The target was a DUF6984 family protein from Alphaproteobacteria.

Target sequence: MSVESPHHDHDGLRRLRSSEIALLKELLSKCSSLHLIDGGLDDILVRDMNDGGMGSILFSGDENRIIGGSIVDADYFDSDGVLVNISVNVDNSGKIYEVDFWKVDFSPLLVYPCPDSIKIHPTPVQCSTISG

Starting minibinder sequence: LPPGLRAMSPEARLAEMIKGARKLARMLAAAGESEESRERYRIAFDPAKKVFGEILGRPLSDEEFRRIVDELARQ

This is the structural model for those sequences.
């Protein structure tokens, strides 16, 4: 684990770690929309979710936003051989709401995924092409 | 019962089961109806079936697991 300086503007908020930025870039690599967040990845603030150590993060955003659907689904196998699902969920405005991890035996992650270890699956929401 | 779930209230455990069921339902829908894809997910989600059974107090058959997943995903 890299040493991360927790420069939080608010209690509990933090910037994305380098490993999270790398993973998110890979997850969104087949999406043509570059406007899923307000500004750059270096500036976004997130919170760790209380998911039992699975690595899910909640993106900061409008207080009145409503979670929408997944635009990316991916999976990989953790070092113990257990399947982990990763979803990028957006809100009602099309901005990223969360990156949600589910390790299927509900145990904590042992190894945070490298971008080249994940398999991205087609989703019902087309993120492969956005006009612009 | 995994330590993360053991530390949770029964209500929080149910919430985590619902989230997992929704992800499974979505992945099955995205994979389509190919027999190969369904078998892959059946094998890969066997640990979830075991944990769901532990939460519910008894082992689940594959049929029961699928029914429970479908029901929870509709929440």
């Amino acid at each position: 684990m890299s040493v991360e300086s927790p420069h939080h503007d608010h209690d509990g908020l933090r910037r994305l770690r380098s490993s999270e930025i790398a993973l998110l870039k890979e997850l969104l690599s087949k999406c043509s929309s570059l406007h899923l967040i307000d500004g750059g990845l270096d500036d976004i603030l997130v919170r760790d979710m209380n998911d039992g150590g699975m690595g899910s993060i909640l993106f900061s955003g409008d207080e009145n936003r409503i979670i929408g659907g997944s635009i990316v689904d991916a999976d990989y196998f953790d070092s113990d051989g257990v399947l982990v699902n990763i979803s990028v969920n957006v809100d009602n405005s099309g901005k990223i709401y969360e990156v949600d991890f589910w390790k299927v035996d509900f145990s904590p992650l042992l190894v945070y995924p490298c971008p080249d270890s994940i398999k991205i699956h087609p989703t019902p929401v087309q993120c492969s092409t956005i006009s612009g | 019962l995994p330590p993360g779930l053991r530390a949770m209230s029964p209500e929080a455990r149910l919430a985590e089961m619902i989230k997992g069921a929704r992800k499974l339902a979505r992945m099955l829908a995205a994979a389509g109806e190919s027999e190969e894809s369904r078998e892959r997910y059946r094998i890969a989600f066997d640990p979830a079936k075991k944990v769901f059974g532990e939460i519910l107090g008894r082992p689940l058959s594959d049929e029961e697991f699928r029914r429970i997943v479908d029901e929870l995903a509709r929440q």

All structures described here were computed models, and all effects on binding were predicted by scoring them rather than measured.

## Step 1: K23→N

The binder's K23, on helix 1, formed a salt bridge with the target's D100, hydrogen-bonded to N85, S87 and the D100 backbone, and lay against W102. The substitution K23→N was predicted to be tolerated, and the starting design remained the incumbent, the best so far. Asparagine kept only the W102 contact, suggesting that lysine's polar network contributed less than its appearance implied.

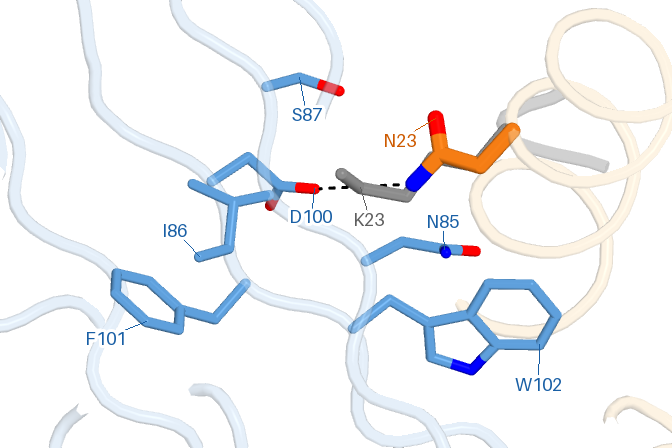
K23→N near target N85, S87, D100 and W102, with the old side chain gray, the new one orange and target residues blue. Each close-up shows one of several predicted models, with close polar atoms joined by dashes; the text follows the consensus of the predictions, so the two can differ.

## Step 2: P2→K, K23→E and A48→K

This step combined K23→E with P2→K and A48→K. Binder P2 had touched target F106, while A48 had rested on target W102 and V104, sharing a backbone hydrogen bond with the latter. The predicted effect was strongly negative, and the variant could not be placed reliably on the target. Glutamate near target D100 or a long lysine in alanine's space might have been responsible, but no contacts were available to tell.

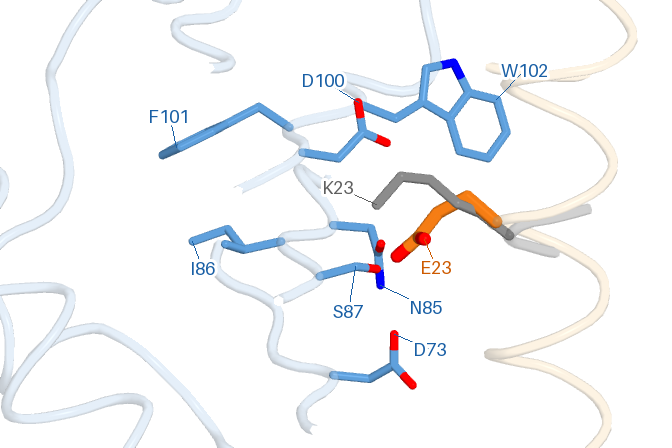
K23→E, with the variant overlaid on the earlier pose, near target N85, S87, D100 and W102.

## Step 3: G20→M, K23→N and R40→S

Binder G20 only grazed target W102, and R40 had no consistent partner. Making G20→M and R40→S alongside K23→N was predicted to impair binding. Methionine reached target W102 and F106, but the binder shifted and its F45 left W102 and V104. Since K23→N alone had been tolerated, the cost probably involved the other substitutions, perhaps methionine's bulk.

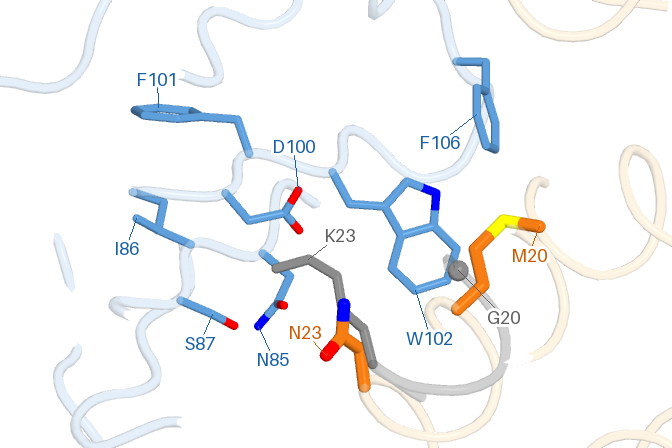
K23→N and G20→M beside target D100, W102 and F106.

## Step 4: A44→S and F45→L

On the binder's helix 2, A44 touched target L83, and F45 covered L83, W102 and V104. The pair A44→S and F45→L was inferior by the score. Serine made only glancing contacts, and leucine retained just V104. A more polar residue beside a smaller one plausibly covered this hydrophobic patch less well.

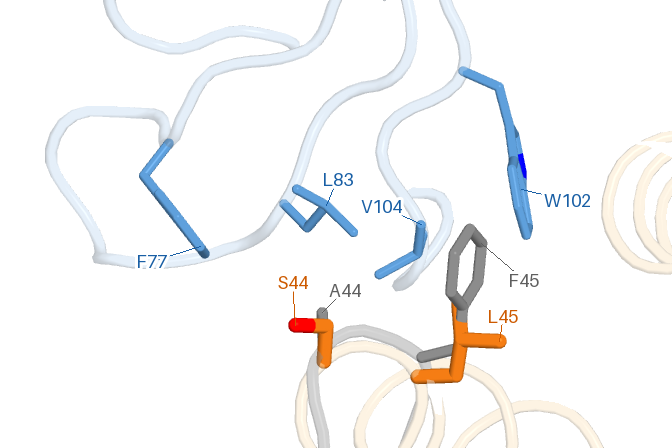
A44→S and F45→L with target F77, L83, W102 and V104.

## Step 5: K23→E and V51→L

Here K23→E replaced the lysine paired with target D100, and V51→L replaced a valine lying against target D105 and F106. Together they were predicted to be severely damaging. Glutamate hydrogen-bonded to target S87 but sat close to the negative D100, leucine kept only F106, and binder F45 lost its hydrophobic contacts. Charge repulsion would explain the contrast with neutral asparagine at position 23, although V51→L may have contributed.

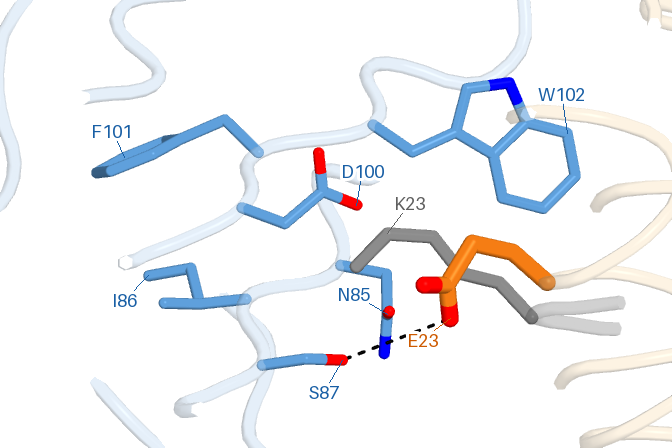
K23→E among target N85, S87, D100 and W102.

## Step 6: R40→H and A44→R

The substitutions R40→H and A44→R altered one binder residue with no regular contact and another that touched target L83. Predicted binding was essentially unchanged, so neither was kept. Histidine found no partner, while the new arginine lay along target F77 and L83. In this pose, position 44 apparently had room for a long side chain.

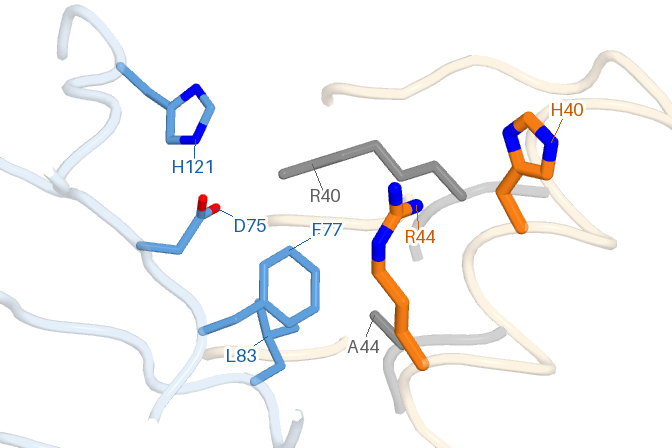
A44→R and R40→H near target D75, F77, L83 and H121.

## Step 7: K23→Q

With K23→Q, a neutral amide replaced the lysine that linked target N85, S87 and D100. The variant was level with the incumbent by the score and was not adopted. Glutamine hydrogen-bonded to D100 and stayed against target W102. As with asparagine, the salt bridge seemed dispensable when a neutral residue kept the tryptophan contact.

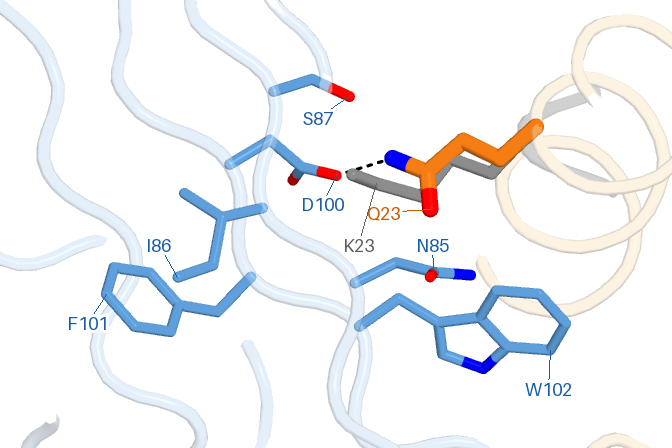
K23→Q facing target N85, S87, D100 and W102.

## Step 8: R26→Q

Binder R26 formed a salt bridge with target D73 and a hydrogen bond with S87. The substitution R26→Q was predicted to improve binding, and this variant became the incumbent. Glutamine had no lasting target contact. Elsewhere, binder A44 gained target F77 and binder P47 gained target V82, while binder K19 lost its salt bridge and F45 some of its packing. The contacts did not clearly explain the gain, though helix 2 may have settled more favorably.

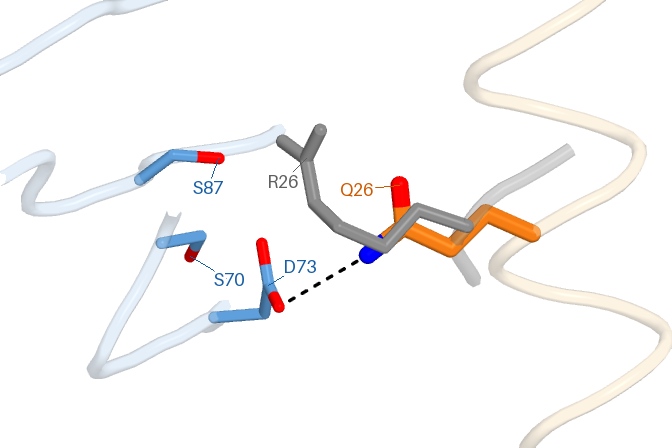
R26→Q with target S70, D73 and S87.

## Step 9: A48→W and V51→R

In the new incumbent, A48 touched target V104, and V51 touched target D105 and F106. Introducing A48→W and V51→R was predicted to diminish binding sharply. Tryptophan met target W102 and V104, and arginine hydrogen-bonded to the D105 backbone but gave up F106. Binder L24 also lost target W102, and binder K23 its salt bridge. The larger side chains may have crowded a closely fitted surface.

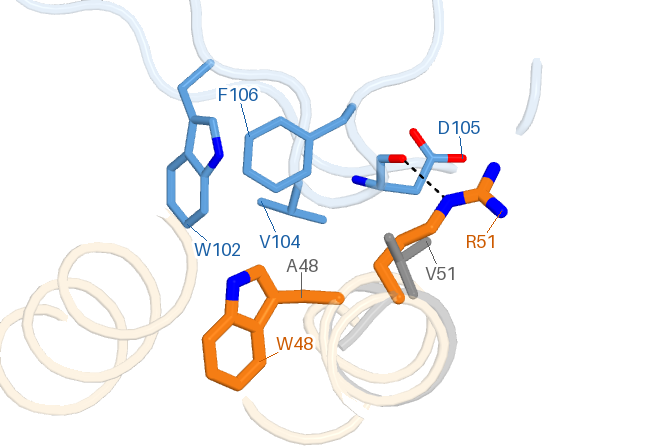
A48→W and V51→R against target W102, V104, D105 and F106.

## Step 10: L5→T

L5, in the binder's opening loop, leaned on target F106. On its own, L5→T was predicted to be highly damaging. Threonine scarcely reached the aromatic ring. Because it is shorter and more polar than leucine, the likely cause was lost hydrophobic cover over F106.

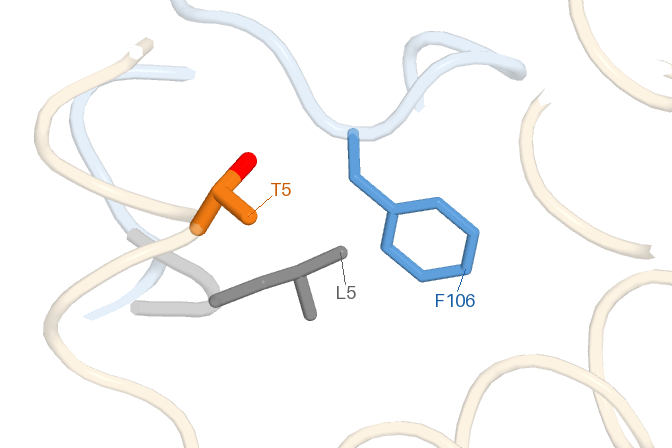
L5→T beside target F106.

## Step 11: G20→A and P47→T

This step paired G20→A, at a glycine that just brushed target W102, with P47→T, at a proline resting on target V82. The predicted effect was positive, and both entered the incumbent. In a shifted pose, alanine contacted target W102 and F106, and threonine met V104 and D105. Binder K19 regained target D100, while binder A44 and F45 left target L83. Alanine favors helices and may have filled a gap too small for methionine, but its share of the gain was not isolated.

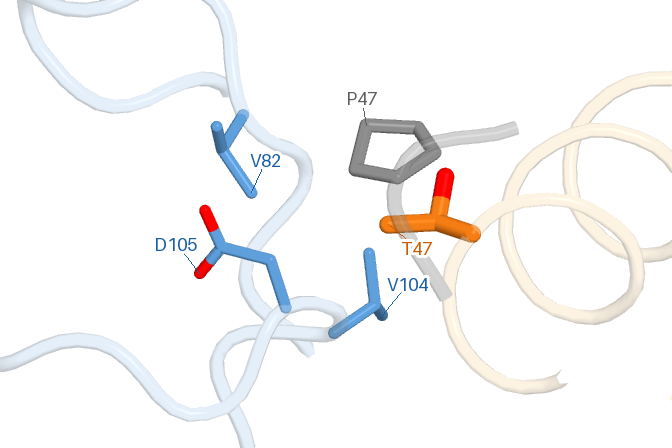
P47→T near target V82, V104 and D105.

## Step 12: G4→A, E33→N and A48→S

Binder G4 skimmed target G52 and P108, E33 had no stable contact, and A48 now sat on target W102. The set G4→A, E33→N and A48→S was predicted to be tolerated, leaving the incumbent in place. Alanine touched G52, asparagine stayed unengaged, and serine kept W102. Position 48 thus appeared to accept another small residue.

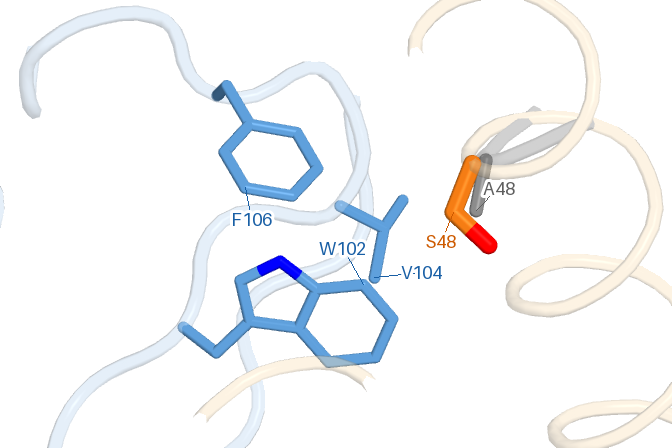
A48→S with target W102, V104 and F106.

## Step 13: E16→D and L24→R

E16→D shortened a binder side chain that touched target D51 and F106, and L24→R placed a charge where leucine had met target W102. The variant was far inferior by the score, and no dependable bound arrangement emerged. Losing a hydrophobic partner for W102 was one plausible cause, but the effects could not be separated.

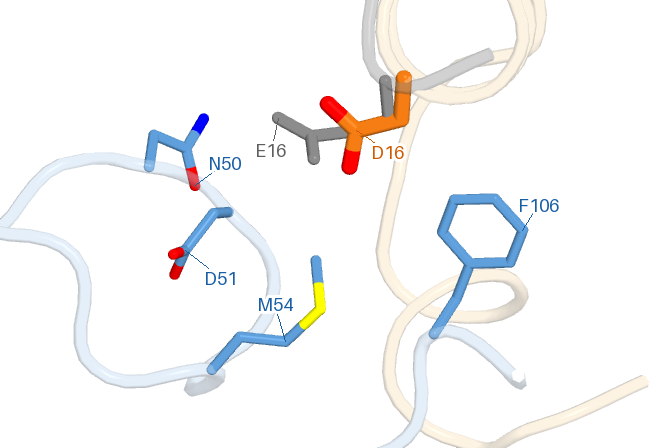
E16→D near target N50, D51, M54 and F106.

## Step 14: A44→K

In the incumbent's pose, A44 lay against target W102. The substitution A44→K was predicted to impair binding. Lysine nevertheless formed a salt bridge with target D75, hydrogen-bonded to N85, and touched L83, W102 and V104. Meanwhile binder K23 lost its hydrogen bond to N85, and binder M27 and E36 also lost contacts. Arginine had been tolerated here in an earlier pose, so the cost may have come from competition with neighbors in this one.

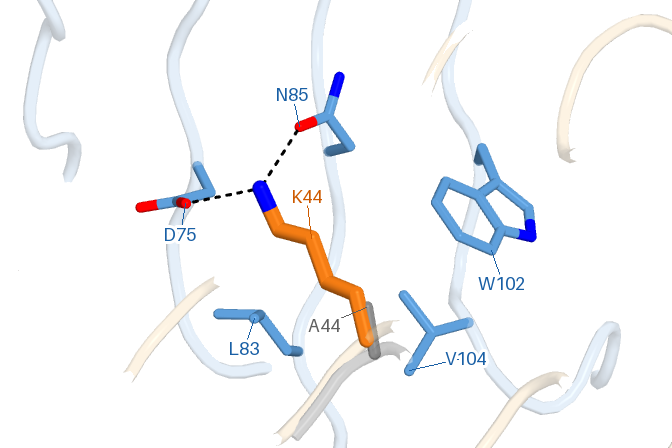
A44→K among target D75, L83, N85, W102 and V104.

## Step 15: E16→A, A20→D and E33→D

The substitutions were E16→A, A20→D and E33→D. Binder E16 had touched target D51 and F106, A20 had touched target W102 and F106, and E33 had no regular partner. The combination was predicted to diminish binding. The binder moved, position 16 lost its contacts, and D20 hydrogen-bonded to W102 but left F106. A charge beside these aromatic rings probably cost more than the hydrogen bond returned, though E16→A could also have mattered.

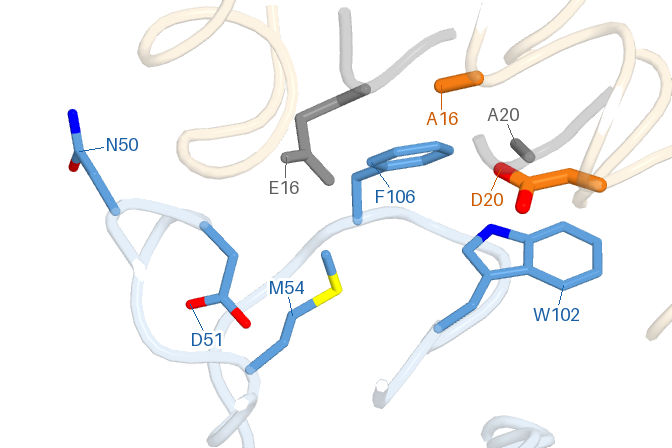
A20→D and E16→A with target D51, W102 and F106.

## Step 16: E16→L, Q26→R and T47→P

E16→L replaced the glutamate beside target D51 and F106. With it, Q26→R and T47→P restored starting residues where glutamine had been unengaged and threonine had touched target V104 and D105. This set was predicted to be advantageous and became the incumbent. Leucine lay against D51, arginine only brushed target S70, and proline kept threonine's partners. Binder K19 added a salt bridge to target E98. Removing a negative charge near D51 while preserving contact may have helped, although no variant tested that alone.

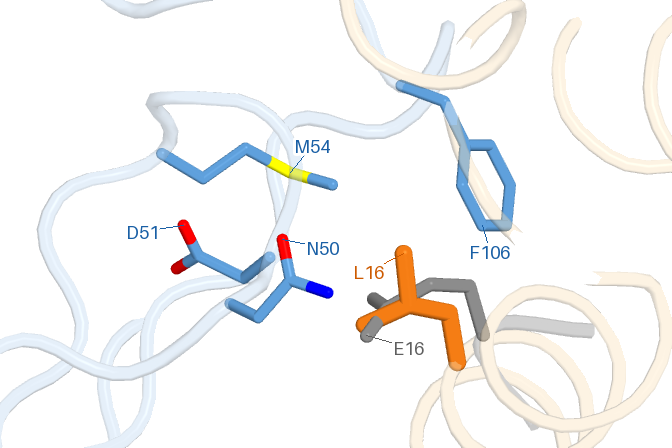
E16→L beside target N50, D51, M54 and F106.

## Step 17: L16→Q, K23→R and R42→L

Binder L16 touched target D51, K23 engaged target N85, S87, D100 and W102, and R42 had no persistent contact. For L16→Q, K23→R and R42→L together, the predicted effect was strongly negative. Glutamine merely grazed target F106, while arginine kept the D100 salt bridge but not S87. As the pose shifted, binder A20 lost F106, and new polar contacts elsewhere apparently failed to make up for the disturbed packing.

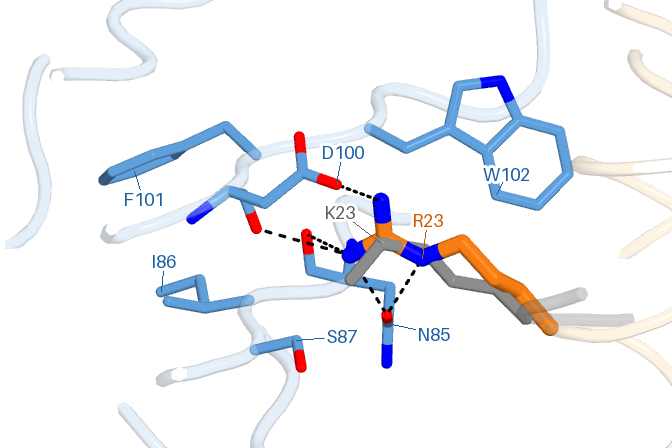
K23→R near target N85, S87, D100 and W102.

## Step 18: E36→L and F52→Y

Binder E36 formed a salt bridge with target K119, and binder F52 rested on target F106. The pair E36→L and F52→Y was predicted to be neutral, and the incumbent stood. Leucine lay against target K119 and H121, perhaps offsetting the lost salt bridge, while tyrosine preserved the aromatic contact.

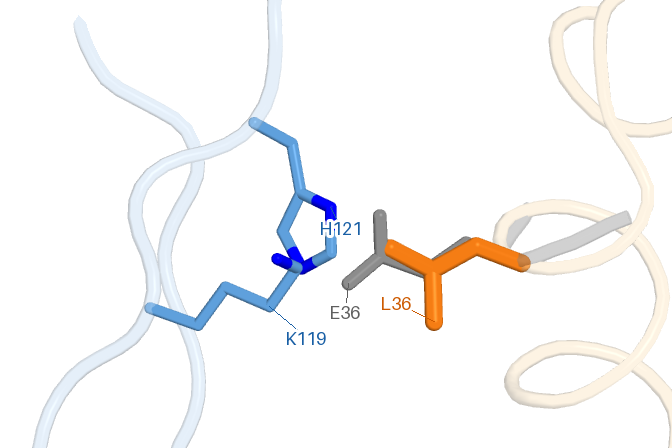
E36→L with target K119 and H121.

## The resulting design

The best design overall came from step 16 and was predicted to bind far better than the start. It differed only by E16→L and G20→A, because the substitutions at positions 26 and 47 had been reversed.

Final sequence: LPPGLRAMSPEARLALMIKAARKLARMLAAAGESEESRERYRIAFDPAKKVFGEILGRPLSDEEFRRIVDELARQ

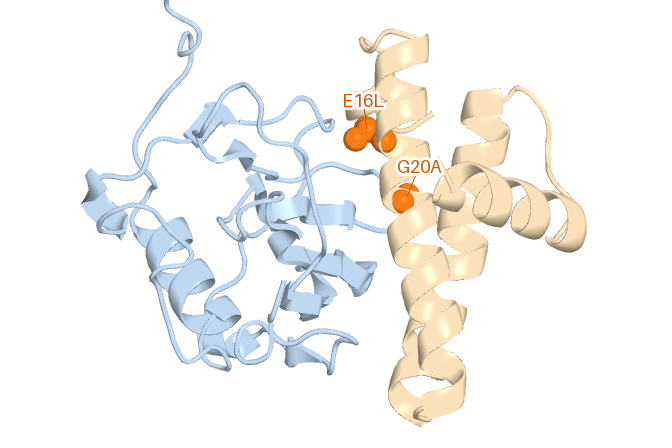
The whole final complex, with the target pale blue, the binder pale orange and the side chains from E16→L and G20→A as orange spheres.

The predictions favored close, largely hydrophobic cover over the target's W102 and F106. Binder P2, L5, V51 and F52 surrounded F106, while L24, A44 and A48 met W102, and A20 touched both. Leucine at position 5 had the clearest individual support. Alanine at 20 and leucine at 16, next to target D51, were favored as a pair. Position 48 accepted alanine or serine, and position 52 phenylalanine or tyrosine.

Around this core, binder K19, K23 and R40 faced the target's acidic E98, D100, D73 and D75, and binder E36 paired with target K119. Those salt bridges that were directly replaced seemed less essential: position 23 tolerated neutral amides, and position 36 leucine.

The predictions argued against threonine at binder position 5 and, in the later pose, lysine at 44, despite its added contacts. More tentatively, since these came in combinations, they disfavored glutamate at 23, bulky or charged residues at 20 and 48, and arginine in place of L24 or V51.